Interviewer: The binder covers the target's N-terminal tail and the ends of two helices beside it. The target is an actinomycete response regulator transcription factor, possibly just one domain: MSSREELTDRELSILRALQGPATQREIGAALFLSINTVKAYNKSLYRKLGVASRHDAVTAARELGLI

The starting nanobody, numbered sequentially, is: QVQLVESGGGLVQAGGSLRLSCAVSGRDFRRISVGWFRQAPGKEREFVAGIGPLPGRTYVADSAKGRFTISRDNAKNSVYLQMDSLKPEDTALYYCAADTKVNLRVSTRESDYDYWGQGTQVTVSS

The two are predicted to dock like this:
């Protein structure tokens, strides 16, 4: 069944950090999240955006005006 | 502000095919989801098919599944509804509509679509 789906505030925070050079570990440190939690958010936001890489996630998000 | 113009409607015999086009003008076509709705006389308008901005994000209503295909061409700012194996019950006024709020999926709810075309008539004779 089709419906609305949006990124959560935390997924957006991770996505904004993905624009820069930070590693997942560094993103976790900056956002006070464990590396496993960052990986889970990355998995969720990649699924929602239909992408498989950091570069494609940032590209898709910019094209959609999310960042 | 978005404007939508449907074309491609007409009279066709049952079992035939038509391709409807929805030309979208205004800003931000690449971020817009487009849905096709239809309204037969005496009935409420119903969702037919929709396509979102992300690749592969399409949805086709059960009544049209396997017969209708929706696609988009970002270079032409257009969305197409290919209608095959048409039946008399597909007779309706077909509208395209835009959901300009970013949706990572496709909505089937009429109220989520904020800009609408004027419609193109499809008539399928037996």
């Amino acid at each position: 069944m089709s419906s609305r789906e949006e990124l959560t505030d935390r997924e957006l925070s991770i996505l904004r950090a993905l624009q820069g050079p930070a590693t997942q570990r560094e993103i976790g440190a900056a956002l006070f999240l464990s590396i496993n939690t960052v990986k889970a958010y990355n998995k969720s936001l990649y699924r929602k955006l239909g992408v498989a890489s950091r570069h494609d996630a940032v590209t898709a998000a910019r094209e959609l005006g999310l960042i | 502000q978005v404007q939508l113009v449907e074309s491609g409607g007409g009279l066709v015999q049952a079992g035939g095919s038509l391709r409807l086009s929805c030309a979208v003008s205004g800003r931000d076509f690449r971020r817009i989801s487009v849905g096709w709705f239809r309204q037969a006389p005496g009935k409420e308008r119903e969702f037919v098919a929709g396509i979102g901005p992300l690749p592969g994000r399409t949805y086709v209503a059960d009544s049209a599944k396997g017969r209708f295909t929706i696609s988009r061409d970002n270079a032409k700012n257009s969305v197409y509804l290919q209608m095959d194996s048409l039946k008399p019950e597909d007779t309706a006024l077909y509208y395209c509509a835009a959901d300009t709020k970013v949706n990572l999926r496709v909505s089937t709810r009429e109220s989520d679509y904020d800009y609408w075309g004027q419609g193109t008539q499809v008539t399928v004779s037996s």

How do they meet?

Designer: The binder's CDR3 runs along target S2 to L7, while CDR1 and CDR2 reach target K48, L49 and L64. Every structure and outcome here is a computed prediction, with nothing measured.

Interviewer: Take L54I in CDR2, where leucine rests on target L49 and L64. Is binding up, down or flat?

Designer: Up, in the prediction, so this becomes the baseline. Isoleucine keeps L49 and gives up L64, so the contacts don't explain the gain.

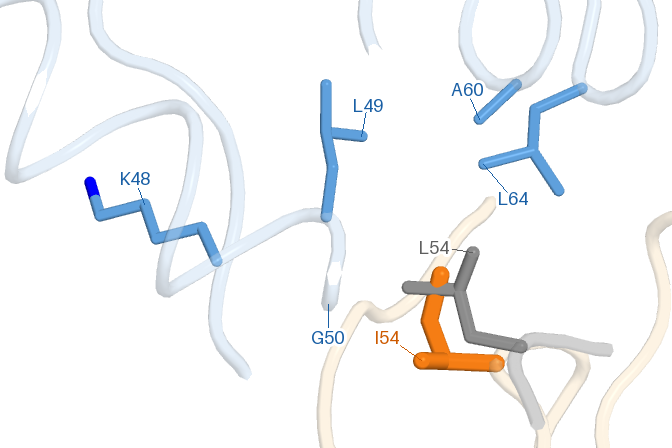
L54I near target L49 and L64, with the old side chain gray, the new one orange and target residues blue. Each close-up shows one of several predicted models, with close polar atoms joined by dashes; the text counts only contacts that most of the models share.

Interviewer: In CDR3, V106 makes backbone hydrogen bonds with target S2 and S3, and D112 grazes target R4. Does V106N/D112W weaken the hold?

Designer: Yes, the predicted hold is far weaker, with no reliable docking. Tryptophan removes a negative charge near R4, and asparagine may disturb the backbone pairing. Either could be responsible.

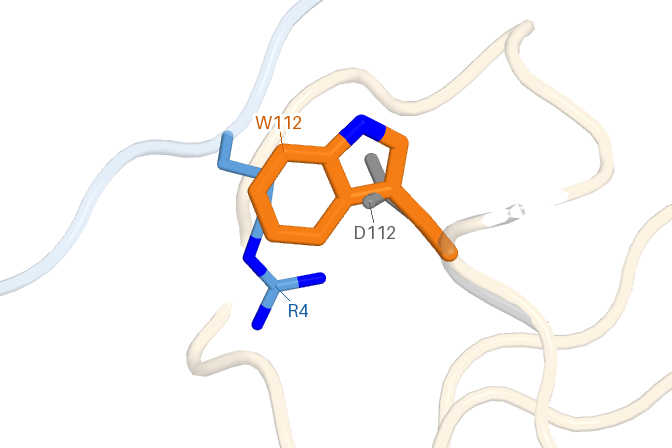
D112W by target R4, overlaid on the baseline pose.

Interviewer: R31 in CDR1 touches target L64. L104 in CDR3 pairs backbones with target E5 and nestles against E5, E6, L7, K48 and L49. Is R31K/L104S better or worse?

Designer: Much worse, as modelled, and its placement is uncertain. Serine probably leaves that pocket underfilled, though the lysine may contribute.

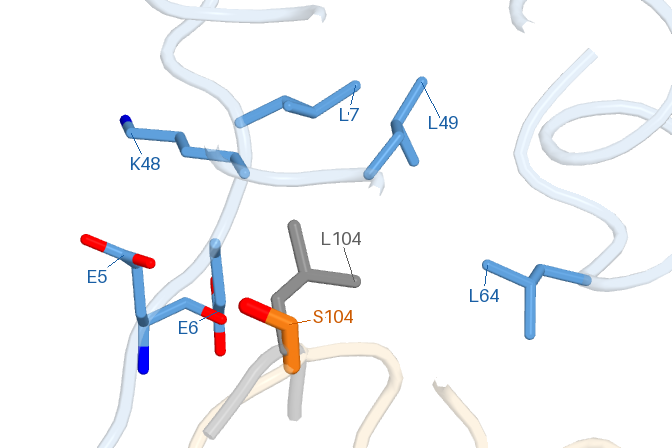
L104S near target L7, K48 and L49, overlaid on the baseline pose.

Interviewer: Y59 in CDR2 lies against target M1 and S2. What would you anticipate from Y59I?

Designer: A steep predicted decline, with no trustworthy pose. The broad ring may support the target's tip in a way the shorter isoleucine cannot.

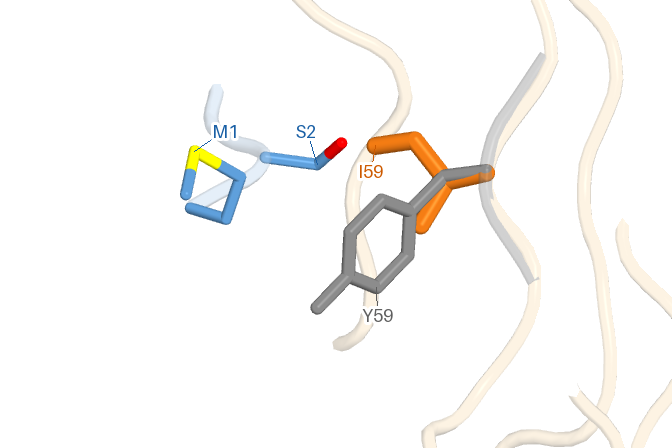
Y59I by target M1 and S2, overlaid on the baseline pose.

Interviewer: P53 in CDR2 contacts target L64, and R105 in CDR3 contacts target E5. Does P53V/R105K attach better?

Designer: Yes, far better by prediction, and both substitutions enter the baseline. Valine keeps L64, while lysine stays positive beside E5 and adds target S3. Binder R31 gains a hydrogen bond to target E63's backbone, though V102 eases off target L66. The loops may settle more favorably, but neither substitution can take sole credit.

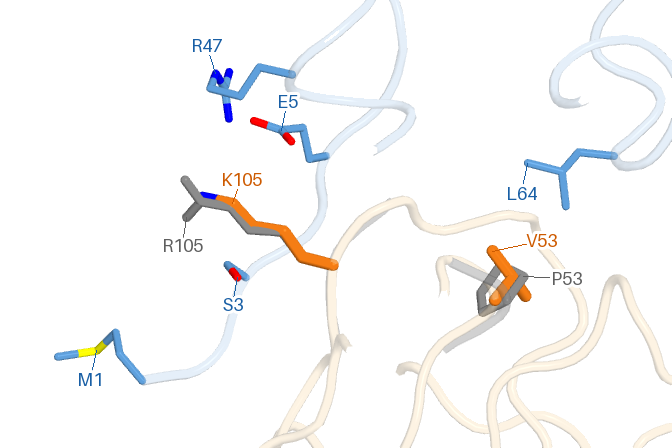
P53V/R105K with target S3, E5 and L64.

Interviewer: V102 in CDR3 only brushes target R4, E6, L64 and L66. After V102I, up, down or flat?

Designer: Predicted flat, so valine stays. Isoleucine's contacts remain glancing, now including target E5. Binder D112 gains a salt bridge to R4 without evident benefit.

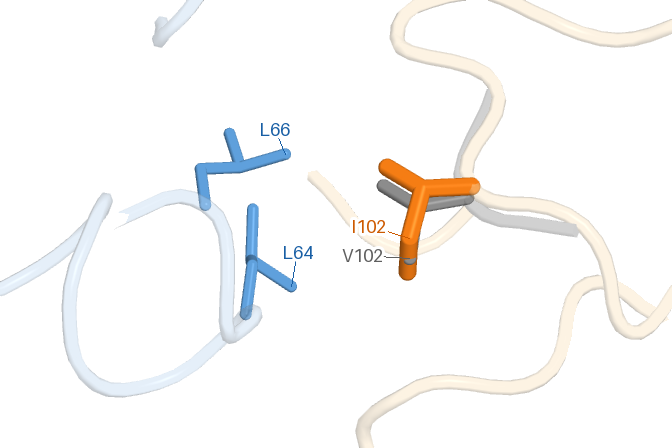
V102I near target L64 and L66.

Interviewer: I54 leans on target L49, and L104 fills its pocket by target L7. Does I54V/L104Y loosen the grip?

Designer: Yes, the modelled grip is much looser, without a convincing pose. Valine may fall short of L49, or tyrosine's hydroxyl may suit the pocket poorly.

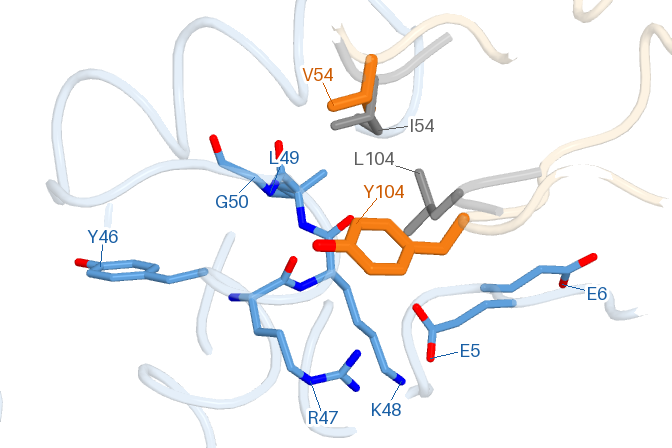
I54V/L104Y near target K48 and L49, overlaid on the baseline pose.

Interviewer: L104F/R109F changes that pocket leucine and a CDR3 arginine that skims target S2. Better or worse?

Designer: Predicted binding is far worse. Yet F104 keeps leucine's contacts and adds target L66, F109 meets target M1 and S2, V102 regains L66, and D112 bridges to target R4. Binder K101 now sits close to R4, so repulsion between positive charges may contribute. More contact need not mean a better design.

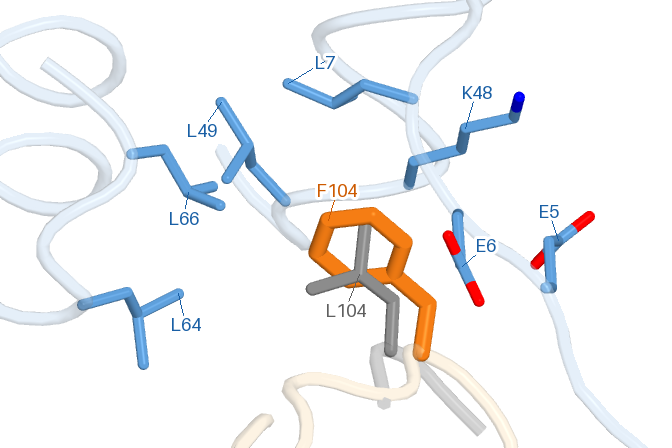
L104F among target L7, L49 and L66.

Interviewer: R31 bonds to target E63's backbone, and both it and V53 touch target L64. What do you expect of R31T/V53D?

Designer: A large computed decline, with no dependable placement. Threonine probably cannot reach E63, and aspartate puts a charge against a greasy leucine.

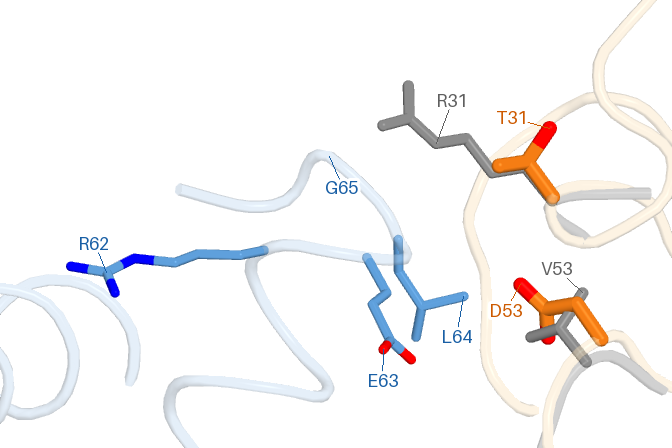
R31T/V53D by target E63 and L64, overlaid on the baseline pose.

Interviewer: T108 in CDR3 rests on target S2, which R109 just grazes. Does T108F/R109K attach better?

Designer: No, it is predicted to attach far less well, and the docking is uncertain. Lysine preserves the charge, so I suspect crowding by phenylalanine, though the two aren't separated.

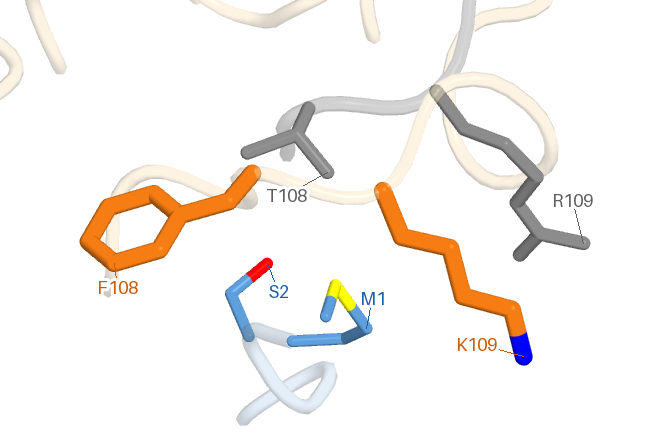
T108F/R109K near target M1 and S2.

Interviewer: L104 sits against target L7 and L49, and D112 against target R4. With L104H/D112W, up, down or flat?

Designer: Sharply down in the model, with no settled pose. Histidine brings polarity to a partly greasy pocket, and tryptophan again removes the charge that complements R4. Both could hurt.

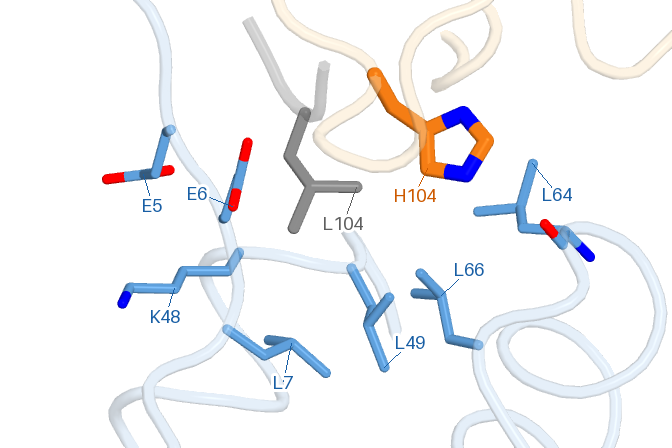
L104H near target L7 and L49, overlaid on the baseline pose.

Interviewer: R31 engages target E63 and L64, while S107 in CDR3 hardly meets target S2 and S3. Does R31T/S107N reduce the hold?

Designer: Yes, the computed hold falls greatly, leaving the arrangement unclear. Every mutant replacing R31 fares badly, which suggests arginine's reach and hydrogen bonding matter, but each carries another substitution.

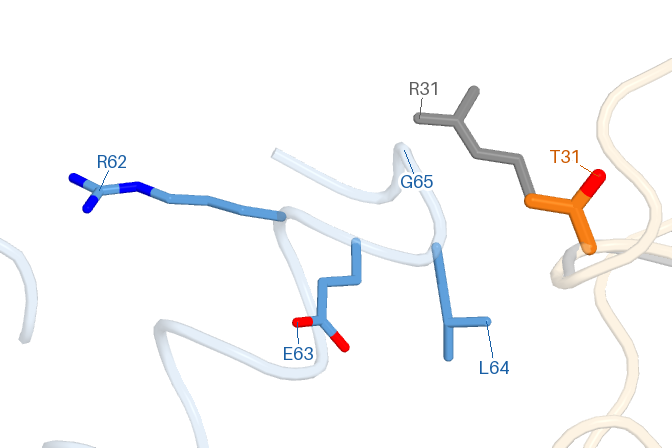
R31T by target E63 and L64, overlaid on the baseline pose.

Interviewer: What about L104I alone, in the pocket lined by target L7, K48 and L49? Better or worse?

Designer: Far worse by prediction, with no credible pose. Isoleucine matches leucine in size and greasiness, so shape probably matters. Branching next to the backbone may spoil the fit or the pairing with target E5.

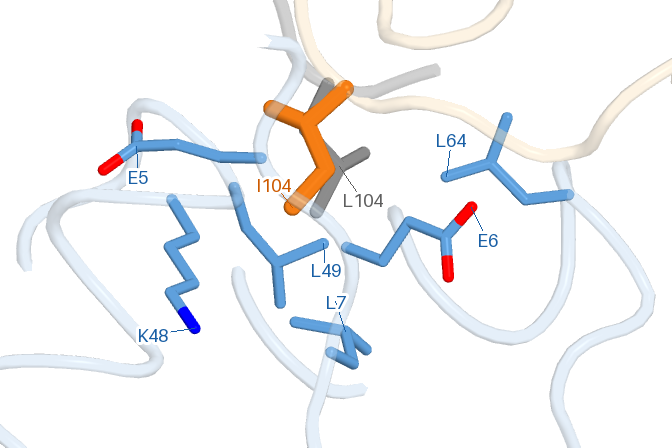
L104I among target E5, L7 and L49.

Interviewer: V102 lightly touches target R4, E6, L64 and L66, beside L104 in its pocket. What would V102I/L104F bring?

Designer: A predicted improvement, making this the baseline. I102 now presses on L64 and L66, and F104 adds L66 to leucine's contacts. Binder D112 bridges to R4, while K101 loses its backbone hydrogen bond there. Since V102I alone is neutral, the ring seems to help, perhaps by forming a hydrophobic cluster with it. The earlier drop with L104F may therefore reflect R109F or the absence of I102.

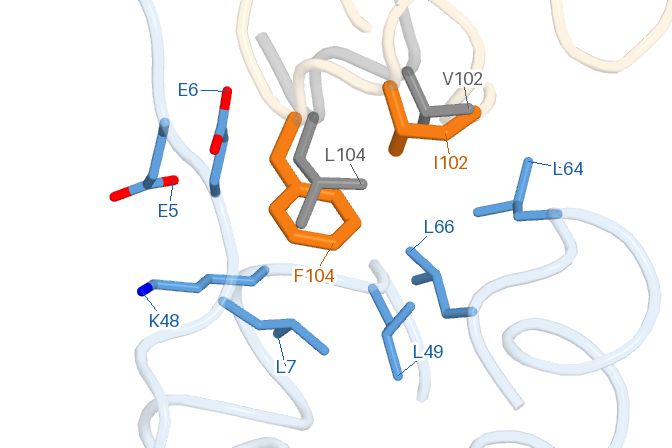
V102I/L104F with target L7, L64 and L66.

Interviewer: Neither S33 in CDR1 nor R109 now touches the target consistently. Does S33A/R109F attach better?

Designer: No, modelled attachment is weaker. A33 stays out of contact, F109 only brushes target S2, and binder K101 recovers its bond to target R4. These contacts don't explain the loss, though both mutants carrying R109F decline.

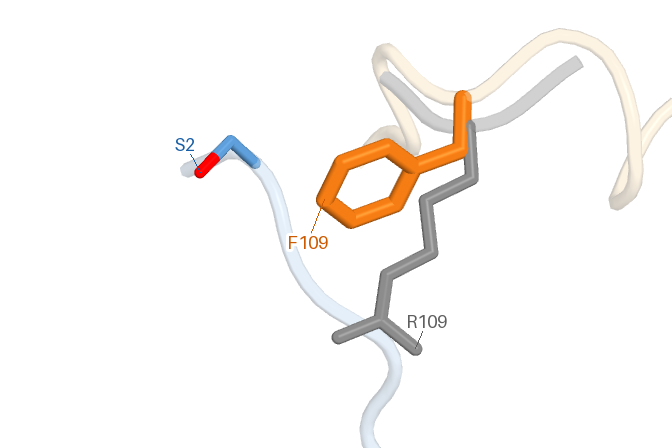
R109F near target S2.

Interviewer: F104 pairs backbones with target E5 and lies against E5, E6, L7, K48, L49 and L66. After F104Y, up, down or flat?

Designer: Far down, as predicted, with no reliable pose. Only a hydroxyl is added, so the pocket probably lacks room or a hydrogen-bonding partner for it.

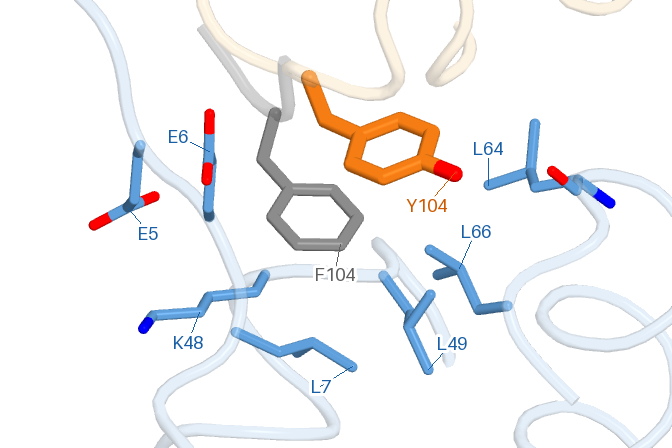
F104Y near target L7, L49 and L66, overlaid on the baseline pose.

Interviewer: Which design comes out best?

Designer: The one carrying P53V/L54I/V102I/L104F/R105K, predicted to bind far better than the start, with a confidently modelled interface: QVQLVESGGGLVQAGGSLRLSCAVSGRDFRRISVGWFRQAPGKEREFVAGIGVIPGRTYVADSAKGRFTISRDNAKNSVYLQMDSLKPEDTALYYCAADTKINFKVSTRESDYDYWGQGTQVTVSS

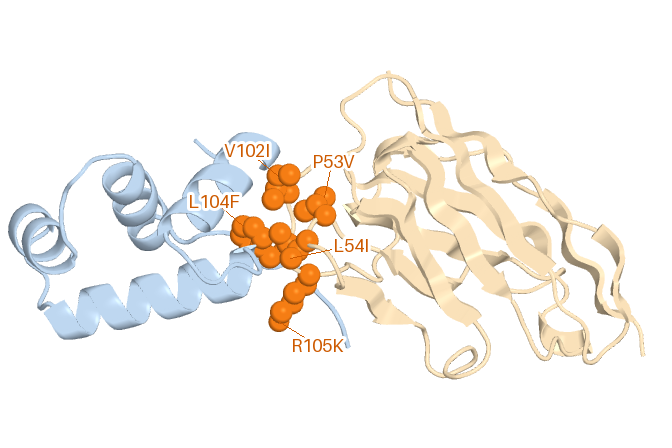
The final complex, with the target pale blue, the binder pale orange and the changed side chains as orange spheres.

Interviewer: What does this target want from a binder?

Designer: The predictions favor a CDR3 that hydrogen-bonds along the backbone of target S2, S3 and E5 through N103, residue 104 and V106. Position 104 needs a nonpolar side chain of suitable shape against target L7, K48 and L49: leucine, or better, phenylalanine together with I102, both reaching target L66.

Around that core, the favored design sets hydrophobic V53 and I54 on target L64 and L49, aromatic Y59 on the target's tip, acidic D99 and D112 by target R4, and K105 beside target E5. The long arginines R31 and R57 reach the backbone at target E63 and at target R47 and K48, respectively.

The clearest things to avoid are isoleucine or tyrosine at 104 and isoleucine at 59. On the weaker evidence of paired substitutions, the predictions also discourage serine or histidine at 104, aspartate at 53, replacing R31, and bulky aromatics at 108, 109 or 112.